# Substitutions in a minibinder against 8-oxo-dGTP diphosphatase

How does a helical binder grip a surface that mixes greasy side chains, charges and exposed backbone? Nonpolar groups favor burial, whereas polar groups that give up water need new partners. That is the problem posed by this site on 8-oxo-dGTP diphosphatase from Bdellovibrionota. All structures and binding effects here come from computation, not from experiment.

Target sequence: MSVKFVSVVIPLKKQDLSWKAWVQLRREDGPLDGQYEFPGGKIESGETSFQAAARELKEEVAVEYAEEQFSLFQITRHDYSDRKVCLHFHLLEVKDEQSGWSRGQWCDLGDIPKHMLEANRPIVEKLKDYLEQEPNLGEWK

Starting binder, 68 residues: MSKLEEKIEDLKAEAKVFAEKLLEAPRRVVRAVKSGRMSPEEIAKGYREDLKEILEEHYEEVEKILSR

Modelled complex:
């Protein structure tokens, strides 16, 4: 059973003294339809997780950031009946407004909908705890 | 796939995760230096703790894979 490597991006911006994250509404023919998720996708052969993060953000959200602007936040592993998945969660601090940002919305971290994908929920809680310490993203507290 | 082949695939996956964590550690050092908000002593402590955690997590995962 091979492991599928997935790169996930959590775009973050600080607005009016609170943190907002970019989320997208998942549409599929299956049980995950209608749940919120962060942008992301499979890490392709020859890519690092950071390269995949930048590529997937461009493909799904229509914005461009250099791979060096992403920081690795968490790697989680999930064993499903038909595959193993390794999720790489990256943070991206958005300080400027590119003319992209399509097919999603900025949500306050405290108000992210309860219909978030199950794999993402623990990460949202960890992220809220991390940001409460008022860090500079990708730095030690 | 045999139990041996599955263990090899899991070890390859862990090697990739290990490498990616090692790539991030110096990026954090560079960001901290550029920010100017941390002393050299604070930066060195953070980096040392990152490396310890990365190694500990790697050893634990390898042991789990080998024990299956």
């Amino acid at each position: 059973m091979s492991v599928k490597f997935v790169s996930v991006v959590i775009p973050l911006k600080k607005q009016d003294l609170s943190w907002k994250a970019w989320v997208q509404l998942r549409r599929e023919d299956g049980p995950l339809d209608g749940q919120y998720e962060f942008p992301g996708g499979k890490i392709e052969s020859g890519e690092t997780s950071f390269q995949a993060a930048a590529r997937e953000l461009k493909e799904e959200v229509a914005v461009e950031y250099a791979e060096e602007q992403f920081s690795l936040f968490q790697i989680t592993r999930h064993d499903y009946s038909d595959r193993k998945v390794c999720l790489h969660f990256h943070l991206l601090e958005v300080k400027d407004e590119q003319s992209g940002w399509s097919r999603g919305q900025w949500c306050d971290l405290g108000d992210i909908p309860k219909h978030m994908l199950e794999a993402n929920r623990p990460i949202v809680e960890k992220l809220k705890d991390y940001l409460e310490q008022e860090p500079n993203l990708g730095e030690w507290k | 796939m045999s139990k041996l082949e599955e263990k090899i695939e899991d070890l390859k996956a862990e090697a990739k995760v290990f490498a990616e964590k090692l790539l991030e550690a110096p990026r954090r050092v560079v960001r901290a230096v550029k920010s100017g908000r941390m002393s050299p002593e604070e930066i060195a402590k953070g980096y040392r703790e990152d490396l310890k955690e990365i190694l500990e997590e790697h050893y634990e995962e390898v042991e789990k894979i080998l024990s299956r």

The binder's first helix lies across the target's strands and reaches its C-terminal loop, which the second helix also meets. Each candidate is compared with the parent, the best design up to that point. Substitutions are always in the binder.

## E14Y

What happens when tyrosine replaces glutamate in the first helix?

Result: The candidate is predicted to bind more weakly and is dropped. E14 forms a salt bridge with target R77, which neutral tyrosine cannot do. That loss is a plausible cause, but the new complex is too uncertain to interpret.

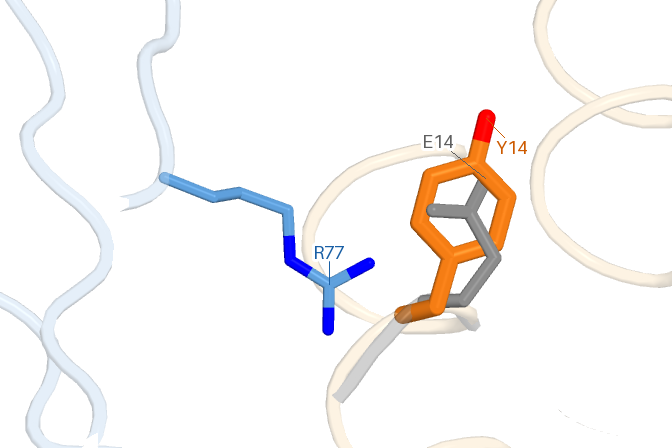
E14Y beside target R77, with the old side chain gray, the new one orange and target residues blue. Only one of the repeated predictions is pictured each time, with dashes for its possible hydrogen bonds; the description keeps to bonds found in a majority of the models.

## A25L

What does a larger nonpolar side chain do midway along the first helix?

Result: It is predicted to bind more tightly, and A25L enters the parent. Alanine makes no lasting contact, and leucine only grazes target W140. Elsewhere, binder R28 gains a hydrogen bond to the target's L72 backbone, while binder G46 loses one to W140. The benefit may come from how the helices settle.

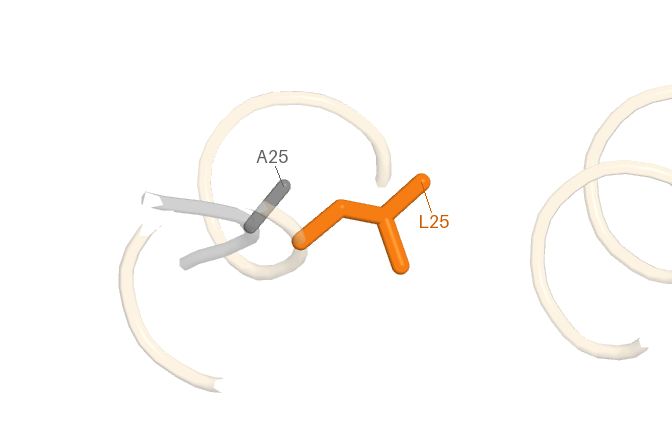
A25L, with no target residue near enough to draw.

## R37S

Does shortening an arginine in the loop between the helices matter?

Result: Predicted binding is about the same, so the parent stays. R37 forms a salt bridge with target E139, which serine merely brushes. This ion pair appears dispensable.

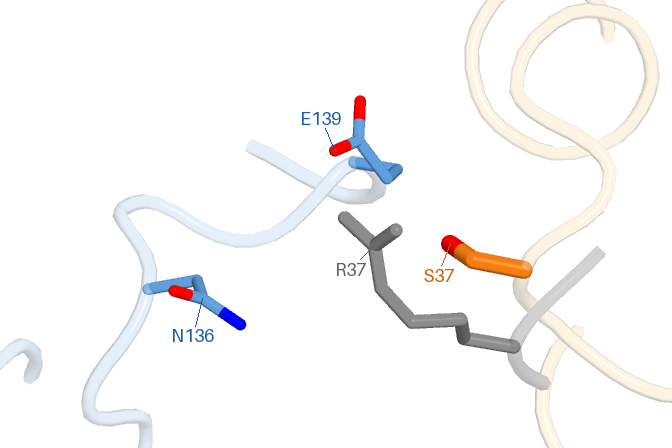
R37S with target N136 and E139.

## E6I

What if an acid near the binder's N-terminus becomes nonpolar?

Result: The candidate is predicted to bind about as tightly and is not kept. E6 pairs with target K84, whereas isoleucine finds no regular partner. Binder D10 also pairs with K84, perhaps covering the loss.

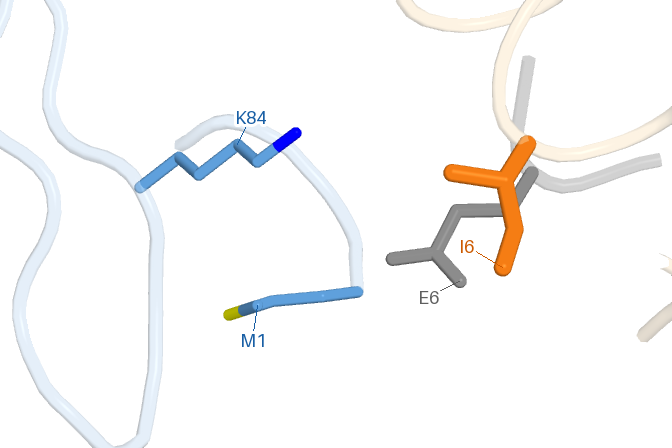
E6I with target M1 and K84.

## R28K

How does lysine compare with this first-helix arginine?

Result: Predicted binding hardly changes, and arginine stays. R28 rests against target W140 and donates a hydrogen bond to the L72 backbone. Lysine gives up that bond but lies against W140 and K141, suggesting that another long, positive side chain can serve.

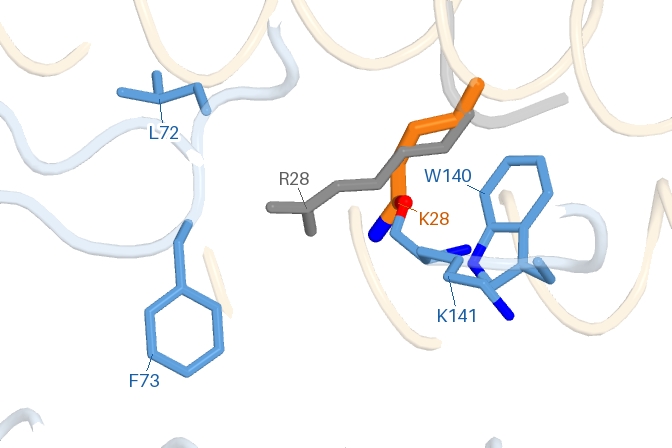
R28K with target L72, W140 and K141.

## R28H

And how does histidine fare at the same position?

Result: This candidate is predicted to bind more weakly and is discarded. Histidine touches target W140 and K141 and hydrogen-bonds to the W140 backbone, but both position 28 and binder E24 lose their bonds to L72. Since lysine also forgoes the bond from position 28, histidine's shorter reach, lack of a full charge or effect on E24 may explain the difference.

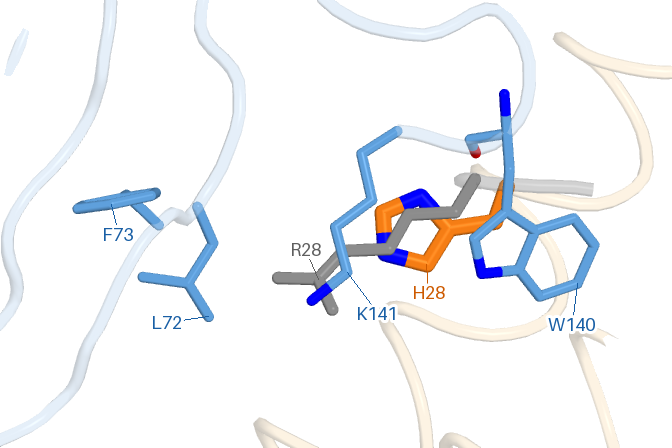
R28H with target L72, W140 and K141.

## Y47E

What follows when an aromatic residue in the second helix becomes acidic?

Result: Predicted binding stays level, and the parent is unchanged. Both tyrosine and glutamate lie against target W140, so this contact apparently needs no ring.

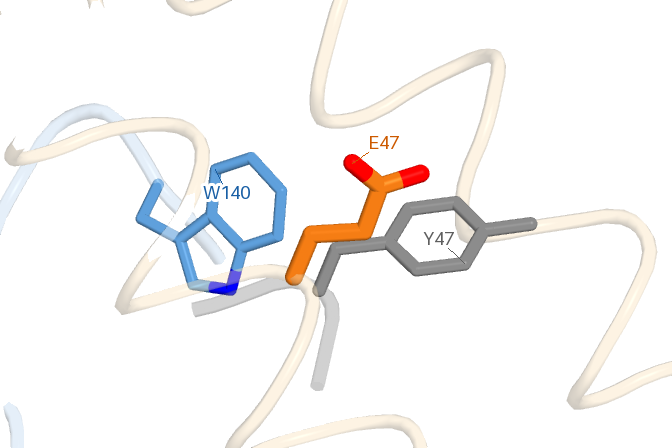
Y47E beside target W140.

## R37K

What does exchanging one positive side chain for another do in the loop?

Result: No appreciable change in binding is predicted, and R37 remains. Lysine preserves arginine's salt bridge with target E139. Together with the serine candidate, this suggests a tolerant position.

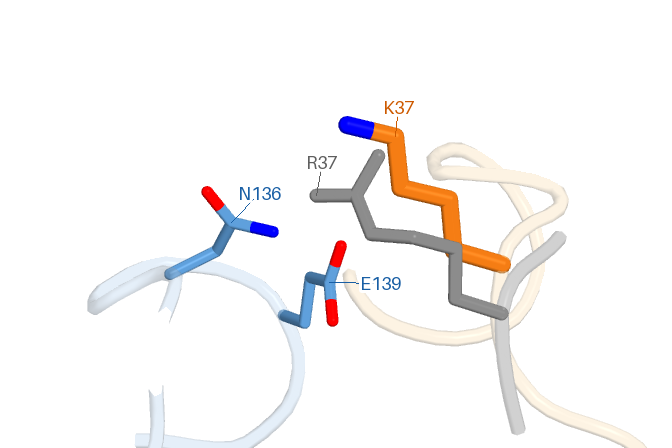
R37K with target N136 and E139.

## D10E, E53W and E61L

What comes of lengthening an acid in the first helix and replacing two in the second?

Result: The candidate is predicted to bind much more weakly and is dropped. In the parent, D10, E53 and E61 pair with target K84, K126 and R77, respectively. Tryptophan and leucine cannot form such salt bridges, but no reliable arrangement emerges, and no single substitution can be blamed.

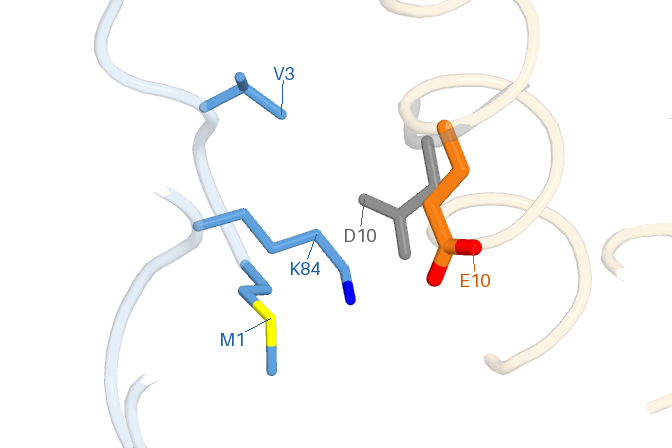
D10E with target M1, V3 and K84.

## E14W

How does tryptophan fare at this first-helix position?

Result: It is predicted to bind more weakly, so E14 stays. The indole lies against target R77 and C86, and binder D10 picks up a salt bridge with R77. Neither appears to compensate for the lost E14–R77 pair.

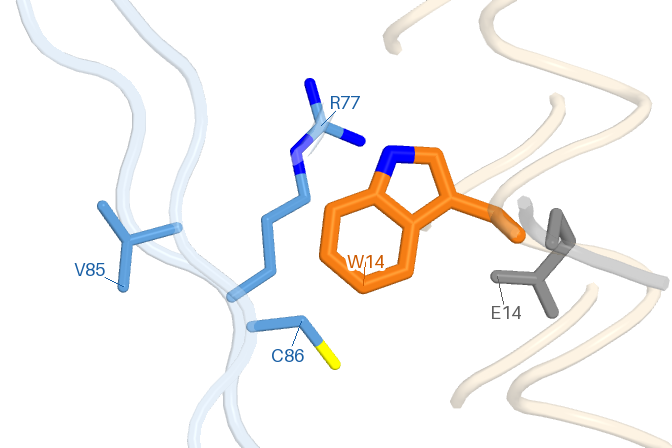
E14W with target R77, V85 and C86.

## E14Y with L25 present

What does tyrosine do now that the parent carries A25L?

Result: Again the candidate is predicted to bind more weakly and is set aside. This time the model shows tyrosine touching target R77 and hydrogen-bonding to it. A neutral hydrogen bond seems a poor replacement for glutamate's salt bridge.

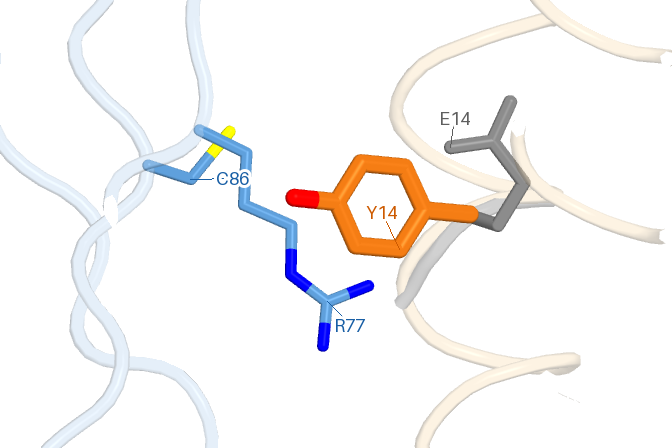
E14Y with target R77 and C86.

## E14F

What about phenylalanine, which lacks tyrosine's hydroxyl?

Result: The design is predicted to bind more weakly and is not retained. F14 has no persistent target contact, and binder E61 loses its close packing with target R77, although D10 gains a salt bridge there. All three aromatics remove the negative charge at position 14, a likely shared cause.

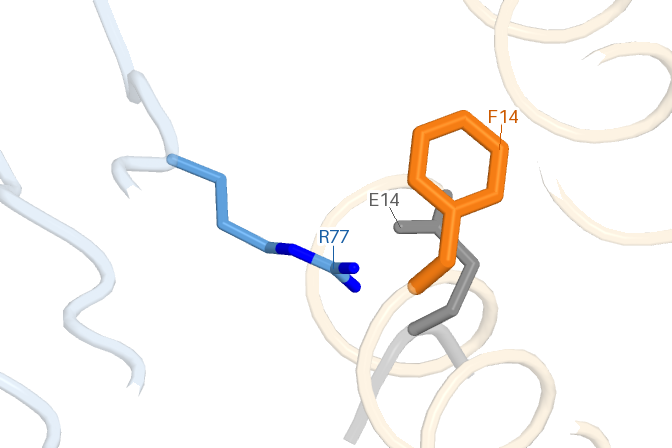
E14F beside target R77.

## E14D, V29N and S35K

What happens with a shorter acid, an amide and a lysine along the first helix?

Result: This combination is predicted to bind far more weakly and is dropped. The parent's E14, V29 and S35 meet target R77, W140 and E139, respectively. Aspartate might fall short of R77, and asparagine might suit the indole poorly, but the complex is too uncertain to separate these effects.

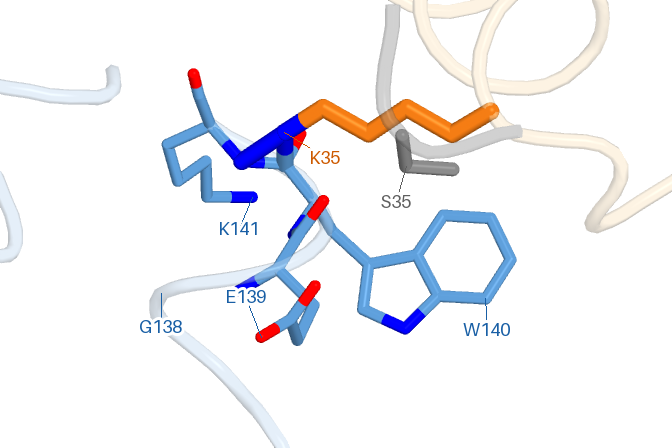
S35K with target G138, E139, W140 and K141.

## G46A

What does one added methyl group do in the second helix?

Result: The candidate is predicted to bind more tightly and becomes the parent. Glycine scarcely reaches target W140, whereas alanine nestles against it. The methyl probably fills a small gap, and alanine also favors helix formation more than glycine does.

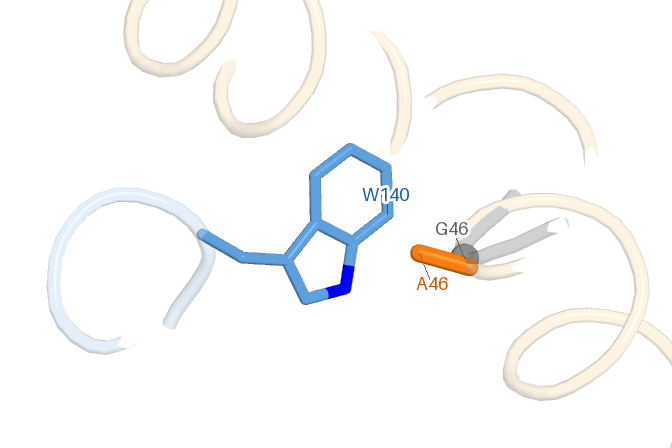
G46A beside target W140.

## E14Y, R27N and R31K

How does tyrosine fare alongside replacements for two first-helix arginines?

Result: The design is predicted to bind much more weakly and is discarded. Besides E14's salt bridge, the parent has hydrogen bonds from R27 and R31 to the backbones of target F70 and W140, respectively. The new placement is unreliable. E14Y is unfavorable alone in earlier parents, so the arginines' share is unknown.

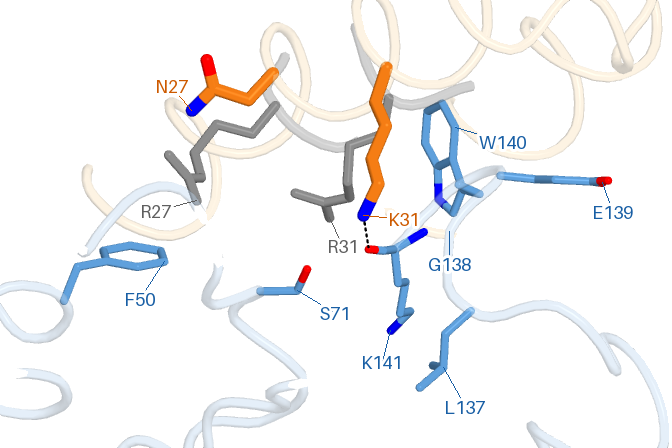
R27N and R31K with target F50, S71 and the stretch from L137 to K141.

## V29M, R31N and Y47F

What follows from two substitutions in the first helix and one in the second?

Result: The candidate is predicted to bind more weakly, leaving the parent in place. M29 and F47 touch target W140 as their predecessors do, while the hydrogen bond from position 31 moves from the W140 backbone to that of K141. Binder R27 loses its bond to target F70, and binder E53 its salt bridge with target K126. These losses may matter, but cannot be assigned to one substitution.

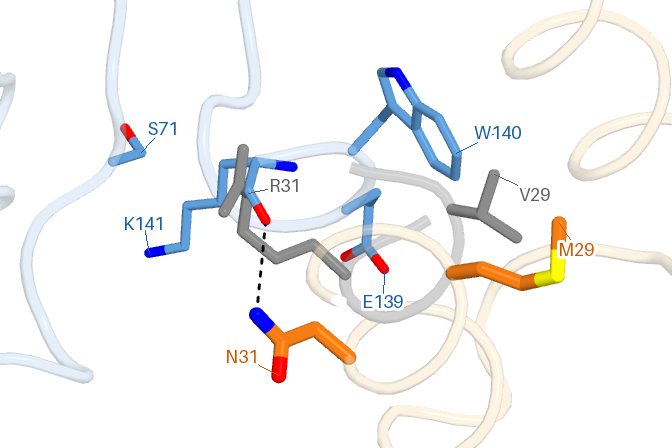
V29M and R31N with target S71, E139, W140 and K141.

## D50G, E53K and R68Q

What if two second-helix acids and the terminal arginine are replaced?

Result: The candidate is predicted to bind more tightly, and all three substitutions carry forward. The old residues form salt bridges with target K141, K126 and D79, respectively, and D50 also hydrogen-bonds to W140. Their replacements make no sustained contact.

Meanwhile, binder A13, V17 and E20 gain packing against target F5, R77 and T48, though E20 and R28 lose hydrogen bonds to H88 and L72. A better-seated first helix, or relief of repulsion between binder R68 and target K84, may explain the gain. No substitution can be credited individually.

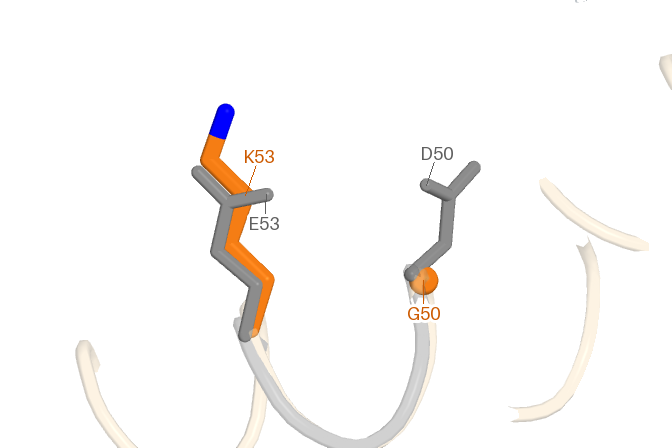
D50G and E53K, with the old binder laid onto the new pose and no target residue near enough to draw.

## E14N, R28E and E61D

What comes of neutralizing one charge and reversing another in the first helix, while shortening an acid in the second?

Result: The design is predicted to bind far more weakly and is dropped. In the parent, E14 and E61 meet target R77, while R28 lies against G138 and W140 and bonds to the E139 backbone. Asparagine cannot form a salt bridge, and glutamate cannot donate arginine's hydrogen bond. Either could matter, but no dependable model shows what happens.

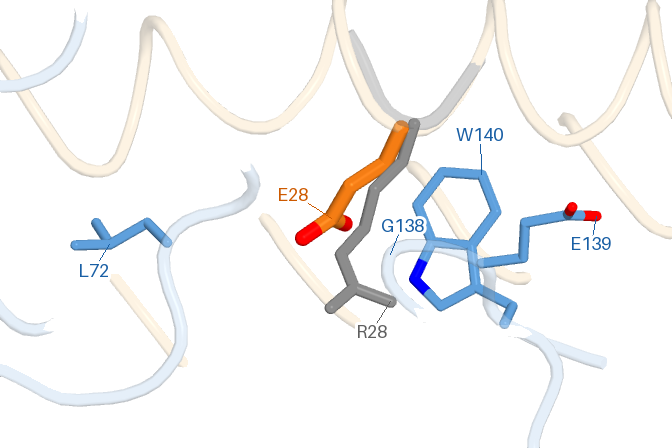
R28E with target L72, G138, E139 and W140, with the variant laid onto the earlier design's pose.

## Y59K

What does lysine do in place of a tyrosine late in the second helix?

Result: This candidate is predicted to bind more tightly and becomes the parent. Neither residue maintains contact with the target. Binder R31 shifts its packing from target E139 to S71, but the contacts do not clearly explain the gain.

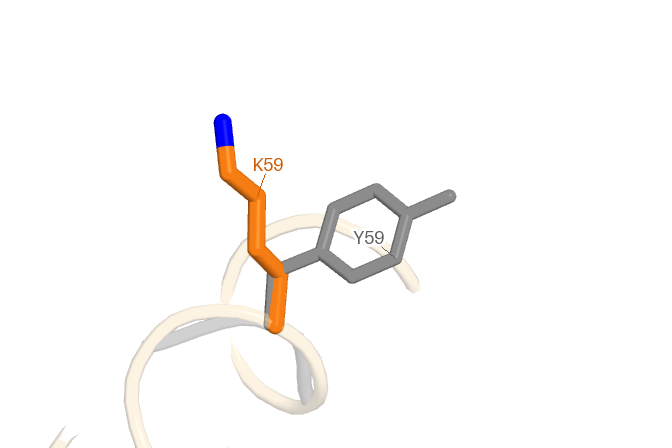
Y59K, with no target residue near enough to draw.

## What does this target want from a binder?

The best design carries A25L, G46A, D50G, E53K, Y59K and R68Q. It is predicted to bind much more tightly than the start, with a confidently modelled interface.

Final sequence: MSKLEEKIEDLKAEAKVFAEKLLELPRRVVRAVKSGRMSPEEIAKAYREGLKKILEEHKEEVEKILSQ

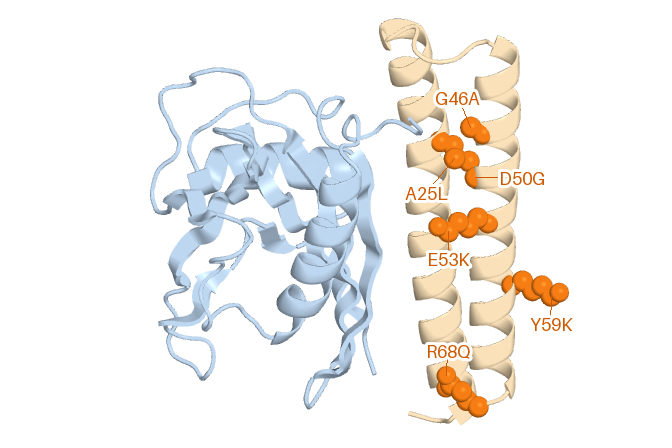
The final complex, with the target pale blue, the binder pale orange and side chains that differ from the start as orange spheres.

The predictions favor glutamate at binder position 14, facing target R77, and a long, positive side chain at 28 beside target W140. Around that tryptophan, they favor alanine over glycine at 46, with V29 and M38 adding nonpolar contact. They also favor L25, K59 and the combined G50, K53 and Q68, despite little direct contact.

The first helix supplies most of the remaining modelled interface. Nonpolar A13, V17 and L23 cover target V3, F5, I75 and F50, and D10 pairs with K84. E20, E24, R27 and R31 hydrogen-bond to target backbone. None of these positions is tested alone.

Positions 6, 37 and 47 tolerate the single substitutions tried, so not every salt bridge or aromatic contact needs preserving. The predictions argue against aromatics at 14, histidine at 28, and combinations that disturb the partners of target R77.